# Substitutions in a nanobody designed against Cas2

The target was the CRISPR-associated endoribonuclease Cas2 from Pseudomonadota.

Target sequence: MQADEVRFMWLMVFFDLPTRTKPQRRRANRFRQFLKKDGYIMLQFSVYARVCRGQDAVDKHVRRVRTSLPKEGSVRTLQVTDRQYGRMELMLGIAPKTEEIGSSQMVLL

Starting nanobody, numbered sequentially along the chain: QVQLQESGGGLVQAGGSLRLSCAVSGITISNLHLYWYRQAPGKQRELVAIILTNDSTDYADSAKGRFTISRDNTKNTVYLQMDNLKPEDTAVYYCNAHHDMVRYWGQGTQVTVSS

Predicted complex (target, then binder):
């Protein structure tokens, strides 16, 4: 059986929040800022992900999302393993890549 | 244009130490979460260390107690101090940042630990 030696997981947060009015946009932005400050990265406009070490961290951050829920709209969470997360594919037509490779980093000698 | 540039890899004997650097240009790291990954031949890239914007850190079990991630916002640089190196640490090490919807990777630096 595969041991749980590598305990990194990702908690994905998907949301659908109203943004038609200026107050609604402010509330949506506050939720996005909460996620960013709480260690999430934005994968897509309404999809955020946070790396979590072990199930306890996942459970903790699910509770933090629950206590910060916006009053309107919907929020979904899904945990995945780091391996599953790393297999995520970005499928674009002609759109630019969302990953960039830096200049040469080869260490000679 | 955003670039991440790793350096500091090389050949080292088991038990030795290396300090990896990742110089970042084109974006300020102070409000970014920053990551080190590694990839050994024939294996999947794995997350090794994390530093969040509040300087909170976390590590893979294989690295905990031996590796230390840090950053210097004034130099816009991320570090990975690696102590008590083992042959199993042999890999290409990549720094990684994520800003908005864009993931930025360096080209990697080779670390080779001889027994």
């Amino acid at each position: 059986m595969q041991a749980d030696e590598v305990r990194f997981m990702w908690l994905m947060v998907f949301f659908d929040l109203p943004t038609r009015t200026k107050p609604q946009r402010r509330r949506a932005n506050r939720f996005r800022q909460f996620l960013k400050k709480d260690g999430y990265i934005m994968l897509q406009f309404s999809v955020y992900a946070r790396v979590c070490r072990g199930q306890d961290a996942v459970d903790k951050h699910v509770r933090r999302v629950r206590t910060s829920l916006p009053k309107e709209g919907s929020v979904r969470t899904l945990q995945v393993t780091d391996r599953q997360y790393g297999r995520m594919e970005l499928m674009l037509g002609i759109a630019p890549k969302t990953e960039e490779i830096g200049s040469s980093q080869m260490v000679l000698l | 244009q955003v670039q991440l540039q790793e350096s500091g890899g090389g050949l080292v004997q088991a038990g030795g130490s290396l300090r990896l650097s990742c110089a970042v240009s084109g974006i300020t790291i102070s409000n970014l979460h920053l990551y080190w990954y590694r990839q050994a031949p024939g294996k999947q890239r794995e997350l090794v260390a994390i530093i969040l914007t509040n300087d909170s850190t976390d590590y893979a079990d294989s690295a905990k107690g031996r590796f230390t991630i840090s950053r210097d916002n004034t130099k816009n640089t991320v570090y990975l101090q690696m102590d008590n190196l083992k042959p199993e640490d042999t890999a290409v090490y990549y720094c990684n940042a994520h800003h908005d919807m864009v993931r930025y990777w360096g080209q990697g630096t080779q670390v080779t630990v001889s027994s």

All structures and binding outcomes here were computed, and none was measured experimentally.

## Mutant 1: I50->S and V102->G

With I50->S and V102->G, binding was predicted to be poorer than for the parent sequence, which was kept. In the binder's CDR2, I50 had rested against target F8 and V51, whereas serine only grazed V51, and the nanobody shifted. Position 102 in CDR3 made no lasting contact as either residue. Putting a small polar group against a hydrophobic patch seemed the likelier cause, although the glycine may also have loosened its loop.

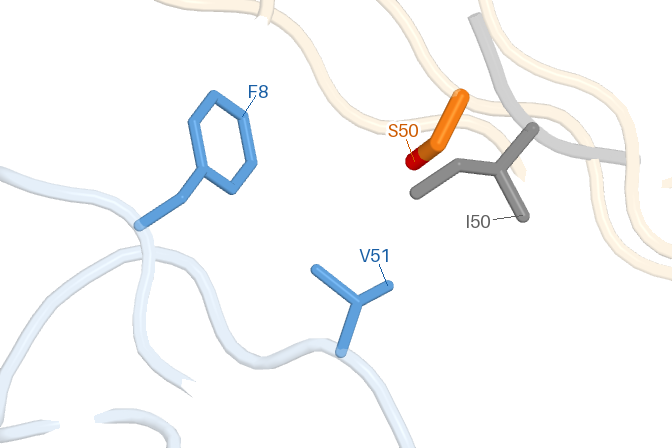
I50->S beside target F8 and V51, with the old side chain in gray, the new one in orange and target residues in blue. Only one of the repeated predictions is pictured each time, with dashes for its possible hydrogen bonds; the discussion ignores those that don't recur across predictions.

## Mutant 2: L52->R

As far as predicted binding went, L52->R was neutral, and it was not adopted. This CDR2 leucine had only brushed target R50. Arginine placed a positive charge near that residue, and binder D61 came close to the similarly charged target E5. Neither pairing carried an evident cost, perhaps because solvent screened the charges.

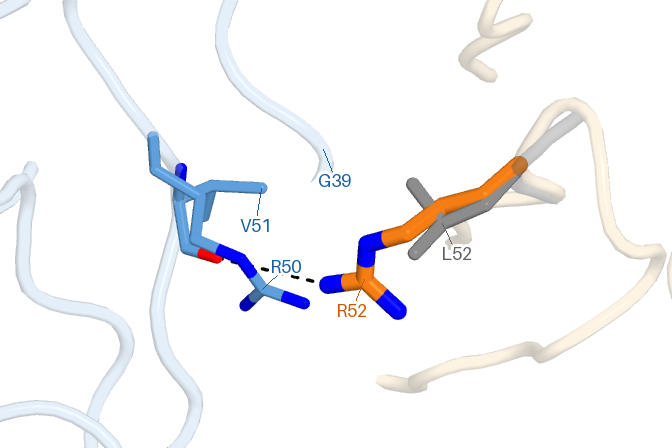
L52->R with target G39, R50 and V51.

## Mutant 3: Y35->R

Computationally, the binder carrying Y35->R bound far less favorably than the parent sequence and was discarded. The CDR1 tyrosine had lain lightly against target W10, I41 and V51, and with arginine the nanobody could not be placed reliably. Those neighbors are all hydrophobic, so they probably offered nothing to compensate for partly burying a charge.

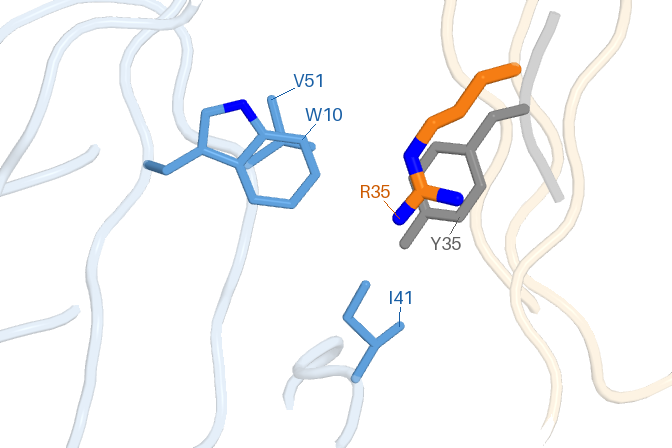
Y35->R with target W10, I41 and V51.

## Mutant 4: Y104->R

The binder with Y104->R was a comparable predicted hit to the parent sequence, which stayed in place. The CDR3 tyrosine had just reached target E100, but arginine formed no persistent contact despite its complementary charge. As the nanobody moved, its R103 met target Y85 and its L47 left target V51, apparently an even trade.

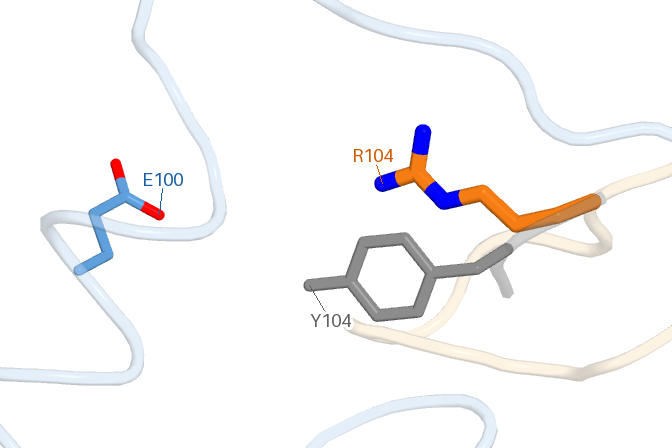
Y104->R with target E100.

## Mutant 5: Y35->V and Y59->G

When Y35->V and Y59->G were made, the expected binding was much poorer, and neither was kept. Binder Y35 had bordered target W10, I41 and V51, while the backbone of Y59 in CDR2 had hydrogen-bonded to target R53. The mutant gave no trustworthy binding geometry. Glycine can still make a backbone hydrogen bond, but its flexibility may have unsettled that segment; the loss of the ring at 35 could equally have been responsible.

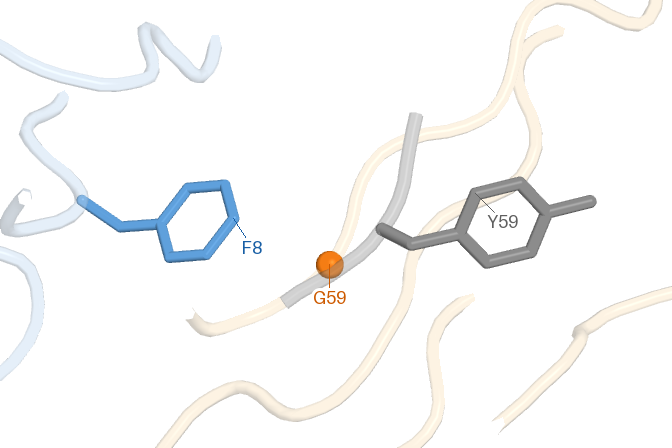
Y59->G with target F8.

## Mutant 6: I50->M and D100->N

For modelled binding, I50->M with D100->N was neutral, leaving the parent sequence unchanged. Methionine at binder position 50 held on to target V51 but gave up F8. In CDR3, asparagine settled against target M42, which the aspartate had only skimmed. The result suggested that another hydrophobic residue could serve at 50, though opposing effects of the two substitutions might have cancelled.

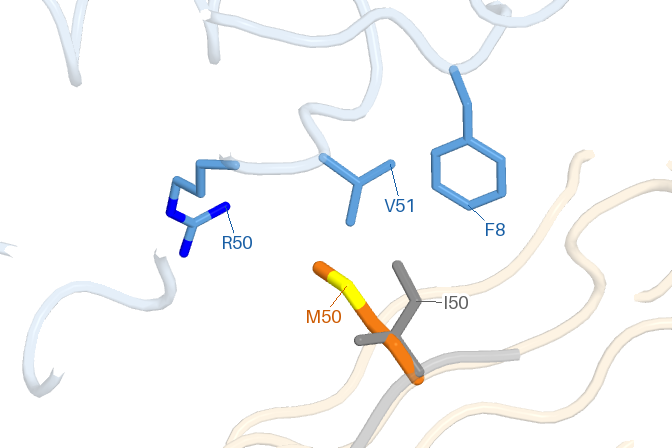
I50->M with target F8, R50 and V51.

## Mutant 7: D100->Y

In the calculations, the binder carrying D100->Y bound less well than the parent sequence and was set aside. Tyrosine made fuller contact with target M42 than aspartate had, but the nanobody shifted and its neighboring M101 lost that same residue. The bulky ring may have displaced a more useful contact, and a new one between binder R103 and target Y85 did not make up the difference.

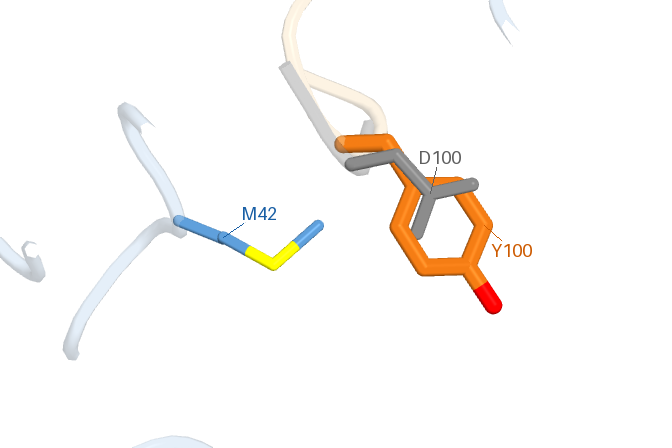
D100->Y with target M42.

## Mutant 8: D58->Q and V102->H

The binder with D58->Q and V102->H was a far weaker predicted hit and was dropped. In CDR2, D58 had lain against target R53 and formed a salt bridge with it, while binder V102 had no regular partner. No convincing complex emerged for the mutant. Removing the charge was a plausible cause, but it could not be separated from an effect of histidine on CDR3.

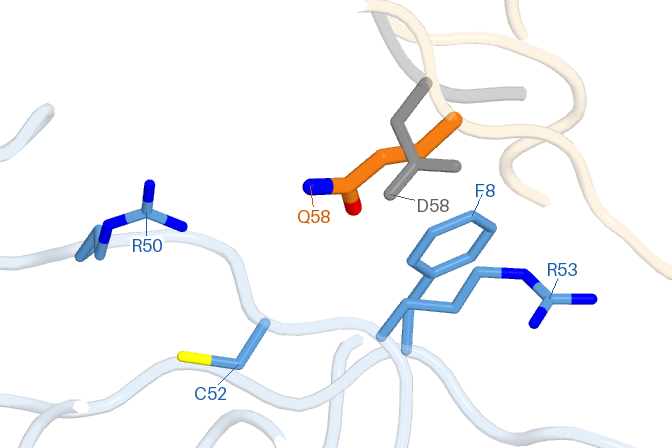
D58->Q with target F8, R50, C52 and R53.

## Mutant 9: H33->N and D100->N

With H33->N and D100->N, binding was expected to be poorer, so the parent sequence stood. In CDR1, H33 had hydrogen-bonded to the backbone of target K36 and covered G39. The shorter asparagine bonded to the G39 backbone instead and leaned on target I41. Binder N100 this time had no stable contact. Since D100->N had been tolerated alongside I50->M, suspicion fell mainly on the loss of histidine.

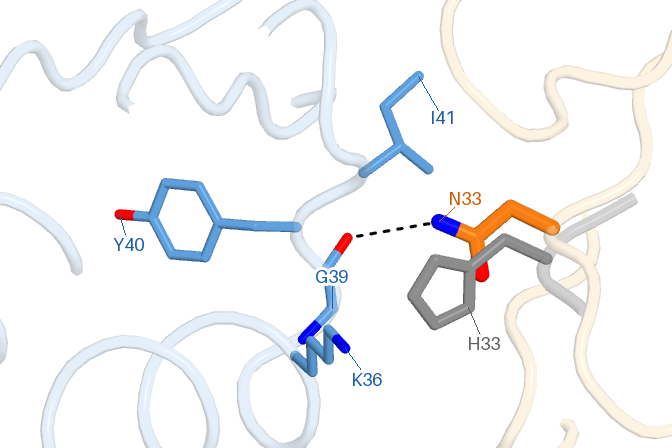
H33->N with target K36, G39, Y40 and I41.

## Mutant 10: R103->N

As far as predicted binding went, R103->N was beneficial, and this mutant became the parent sequence. Neither arginine nor asparagine at this CDR3 position engaged the target consistently. The nanobody changed its seating, but the contacts did not explain the gain.

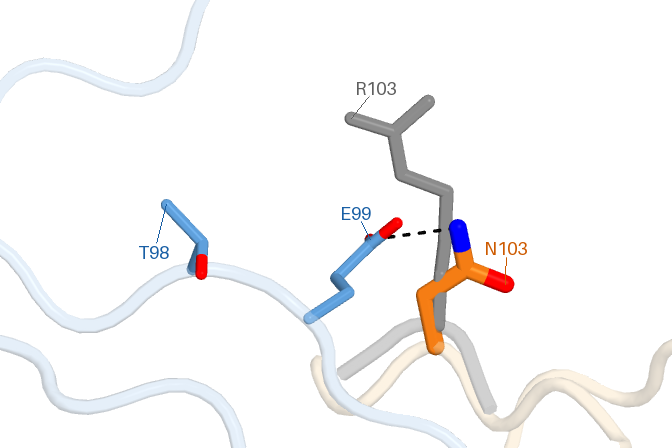
R103->N with target T98 and E99.

## Mutant 11: I50->V and Y104->L

Computationally, the binder carrying I50->V and Y104->L bound more favorably than the parent sequence, and both substitutions were carried forward with N103. Valine retained target V51 while releasing F8, and binder position 104 lost a glancing contact with target Q105. In the shifted complex, binder Y35 packed properly against target W10 and I41, although binder D58 lost its salt bridge to target R53. A smaller hydrophobic residue at 50 may have let the tyrosine move in, but neither substitution was tested alone.

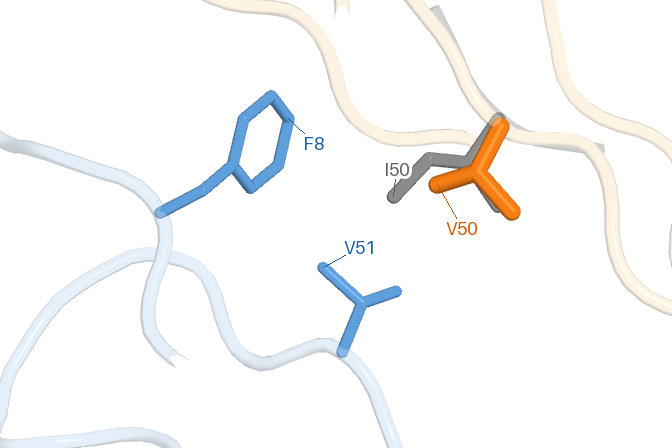
I50->V with target F8 and V51.

## Mutant 12: H33->D and D58->E

The binder with H33->D and D58->E was a much weaker predicted hit than the new parent sequence and was rejected. Binder H33 had been hydrogen-bonding to the backbone of target K36 and Y40, whereas aspartate hardly reached G39, Y40 and I41. Glutamate at 58 preserved the contacts with target F8 and R53. The nanobody moved, its Y35 trading target I41 for V51 while its L47 and L52 left target V51 and G39, respectively. The lost hydrogen bonds pointed to position 33, without clearing the glutamate.

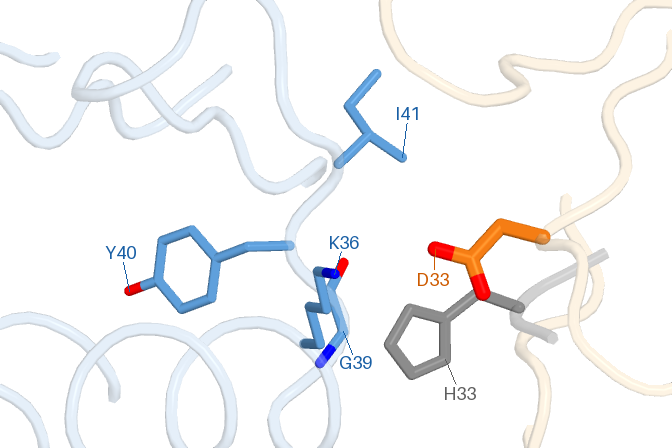
H33->D with target K36, G39, Y40 and I41.

## Mutant 13: Y35->P and D58->E

Once Y35->P and D58->E were introduced, modelled binding was far poorer, and neither was retained. Proline gave up the tyrosine's contacts with target W10 and I41 and, lacking a backbone NH, may have distorted the binder's strand. E58 again lay against target F8 and R53. Binder H33 slid from target K36 and G39 onto I41, and a new hydrogen bond from binder Y37 to target D82 did not rescue the complex. Proline looked the more disruptive change, though its effect was not isolated.

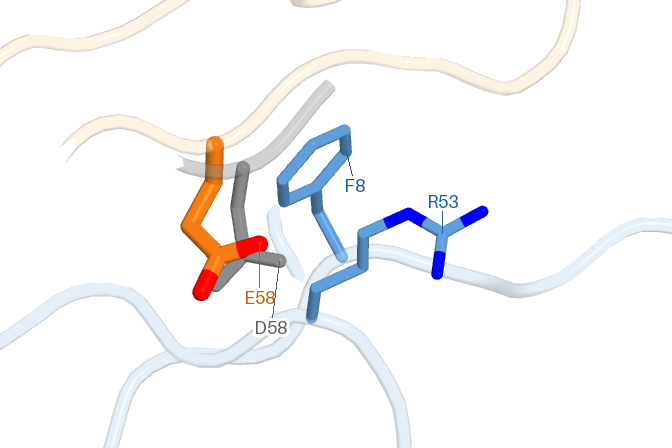
D58->E with target F8 and R53.

## Mutant 14: H33->F and M101->G

For predicted binding, H33->F with M101->G was severely detrimental, and the parent sequence was kept. Phenylalanine could not supply histidine's hydrogen bonds to the backbone of target K36 and Y40, and glycine removed the CDR3 side chain that had spanned target M42, L43 and Q44. The mutant had no dependable orientation on the target, so the damage could not be apportioned.

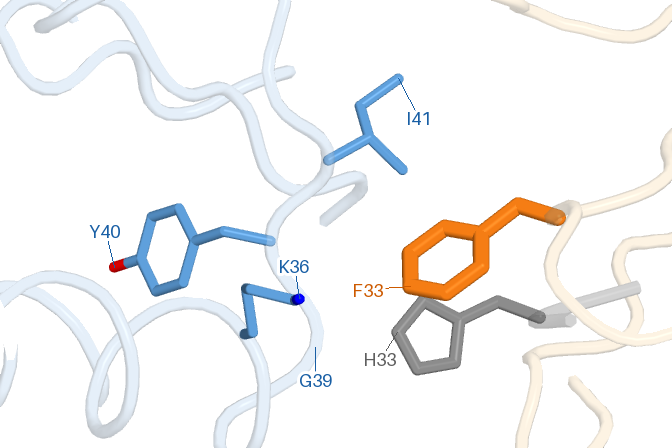
H33->F with target K36, G39, Y40 and I41.

## Mutant 15: N31->L and M101->F

In the model, the binder carrying N31->L and M101->F bound less favorably than the parent sequence and went no further. Position 31 in CDR1 had no steady partner before or after. Phenylalanine kept methionine's contacts with target M42, L43 and Q44 and added F45. The nanobody shifted, however: its H33 lost the bond to target K36, its Y35 exchanged target I41 for V51, and its L47 left V51. The rigid ring may have gained local contact at the expense of the wider fit.

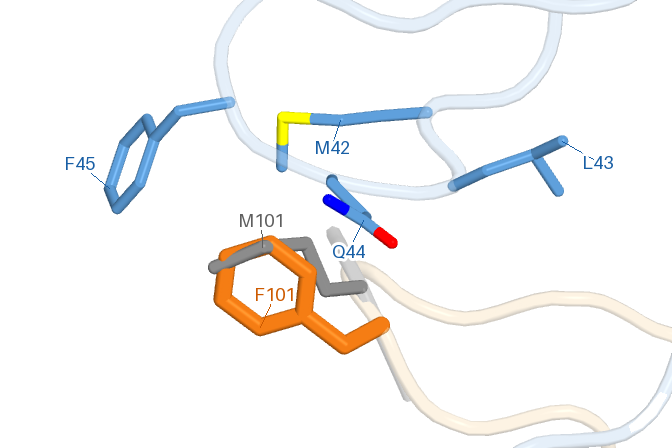
M101->F with target M42, L43, Q44 and F45.

## Mutant 16: H33->Y

The binder with H33->Y was predicted to be a far weaker hit and was not taken forward. Tyrosine kept the hydrogen bond to the target K36 backbone and lay across G39, Y40 and I41, but the bond to Y40 disappeared. Binder Y35, L47 and L52 also lost their respective contacts with target I41, V51 and G39. This single substitution suggested that the site suited histidine's compact polar ring, and that a longer one hindered packing nearby.

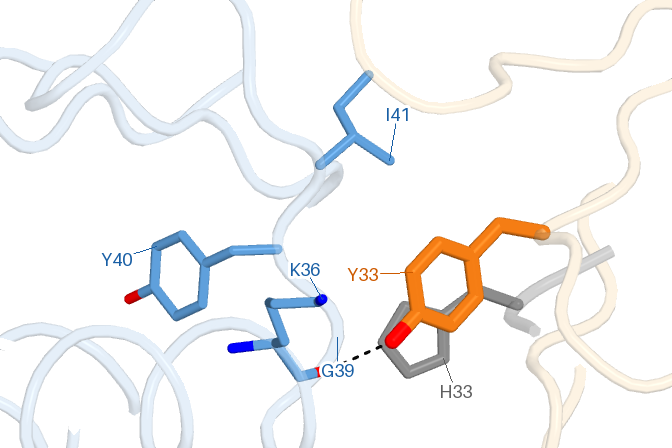
H33->Y with target K36, G39, Y40 and I41.

## Mutant 17: N31->T and M101->G

With N31->T and M101->G, binding was expected to be poorer, and the parent sequence again stood. Binder position 31 still made no lasting contact. Glycine left only faint contact with target M42 and L43 and none with Q44, and binder D100 also came away from M42. Losing the methionine side chain was the most natural explanation, although a contribution from threonine could not be excluded.

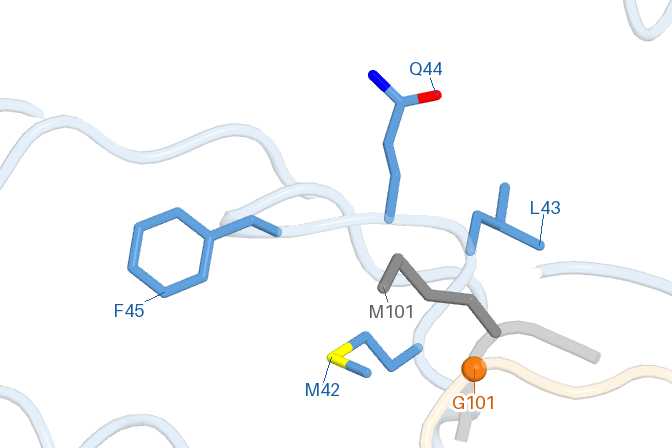
M101->G with target M42, L43, Q44 and F45.

## The final design

The best design was mutant 11, carrying I50->V, R103->N and Y104->L. Its predicted binding was far better than that of the starting nanobody, and its interface was modelled with moderate confidence.

Final sequence: QVQLQESGGGLVQAGGSLRLSCAVSGITISNLHLYWYRQAPGKQRELVAVILTNDSTDYADSAKGRFTISRDNTKNTVYLQMDNLKPEDTAVYYCNAHHDMVNLWGQGTQVTVSS

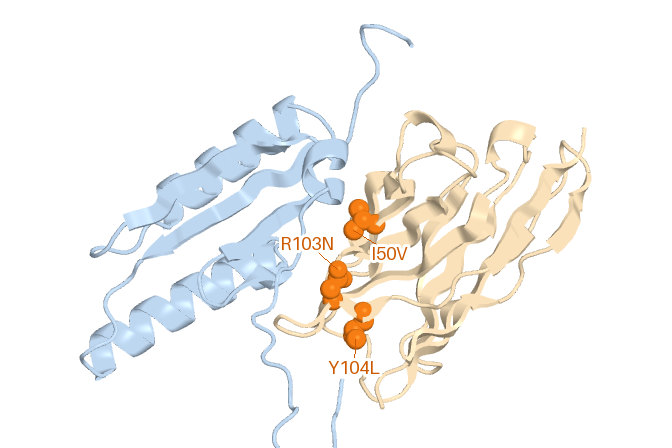
The whole final complex, with the target in pale blue, the binder in pale orange and the side chains that differ from the start as orange spheres.

## What this target wants from a binder

The predictions favored hydrophobic cover for target F8, W10, I41 and V51, supplied by the binder's aromatic Y35, framework L47 and a nonpolar residue at 50, valine in the best design. Alongside these, they favored histidine at binder position 33, bonding to the backbone of target K36 and Y40, and a flexible methionine at 101 across target M42, L43 and Q44. Target R53 was held by packing from binder D58, a backbone hydrogen bond from Y59 and a salt bridge from D61, a position that was never varied. Binder N103 and L104 belonged to the best design without any steady contact of their own.

The clearest things to avoid, each tested alone, were arginine at binder position 35 and tyrosine at 33 or 100. Paired substitutions argued more tentatively against the other replacements of H33, Y35 and D58, serine at 50, glycine at 59, and glycine or phenylalanine at 101. Extra contact from a larger side chain did not improve predicted binding when it came with lost packing elsewhere.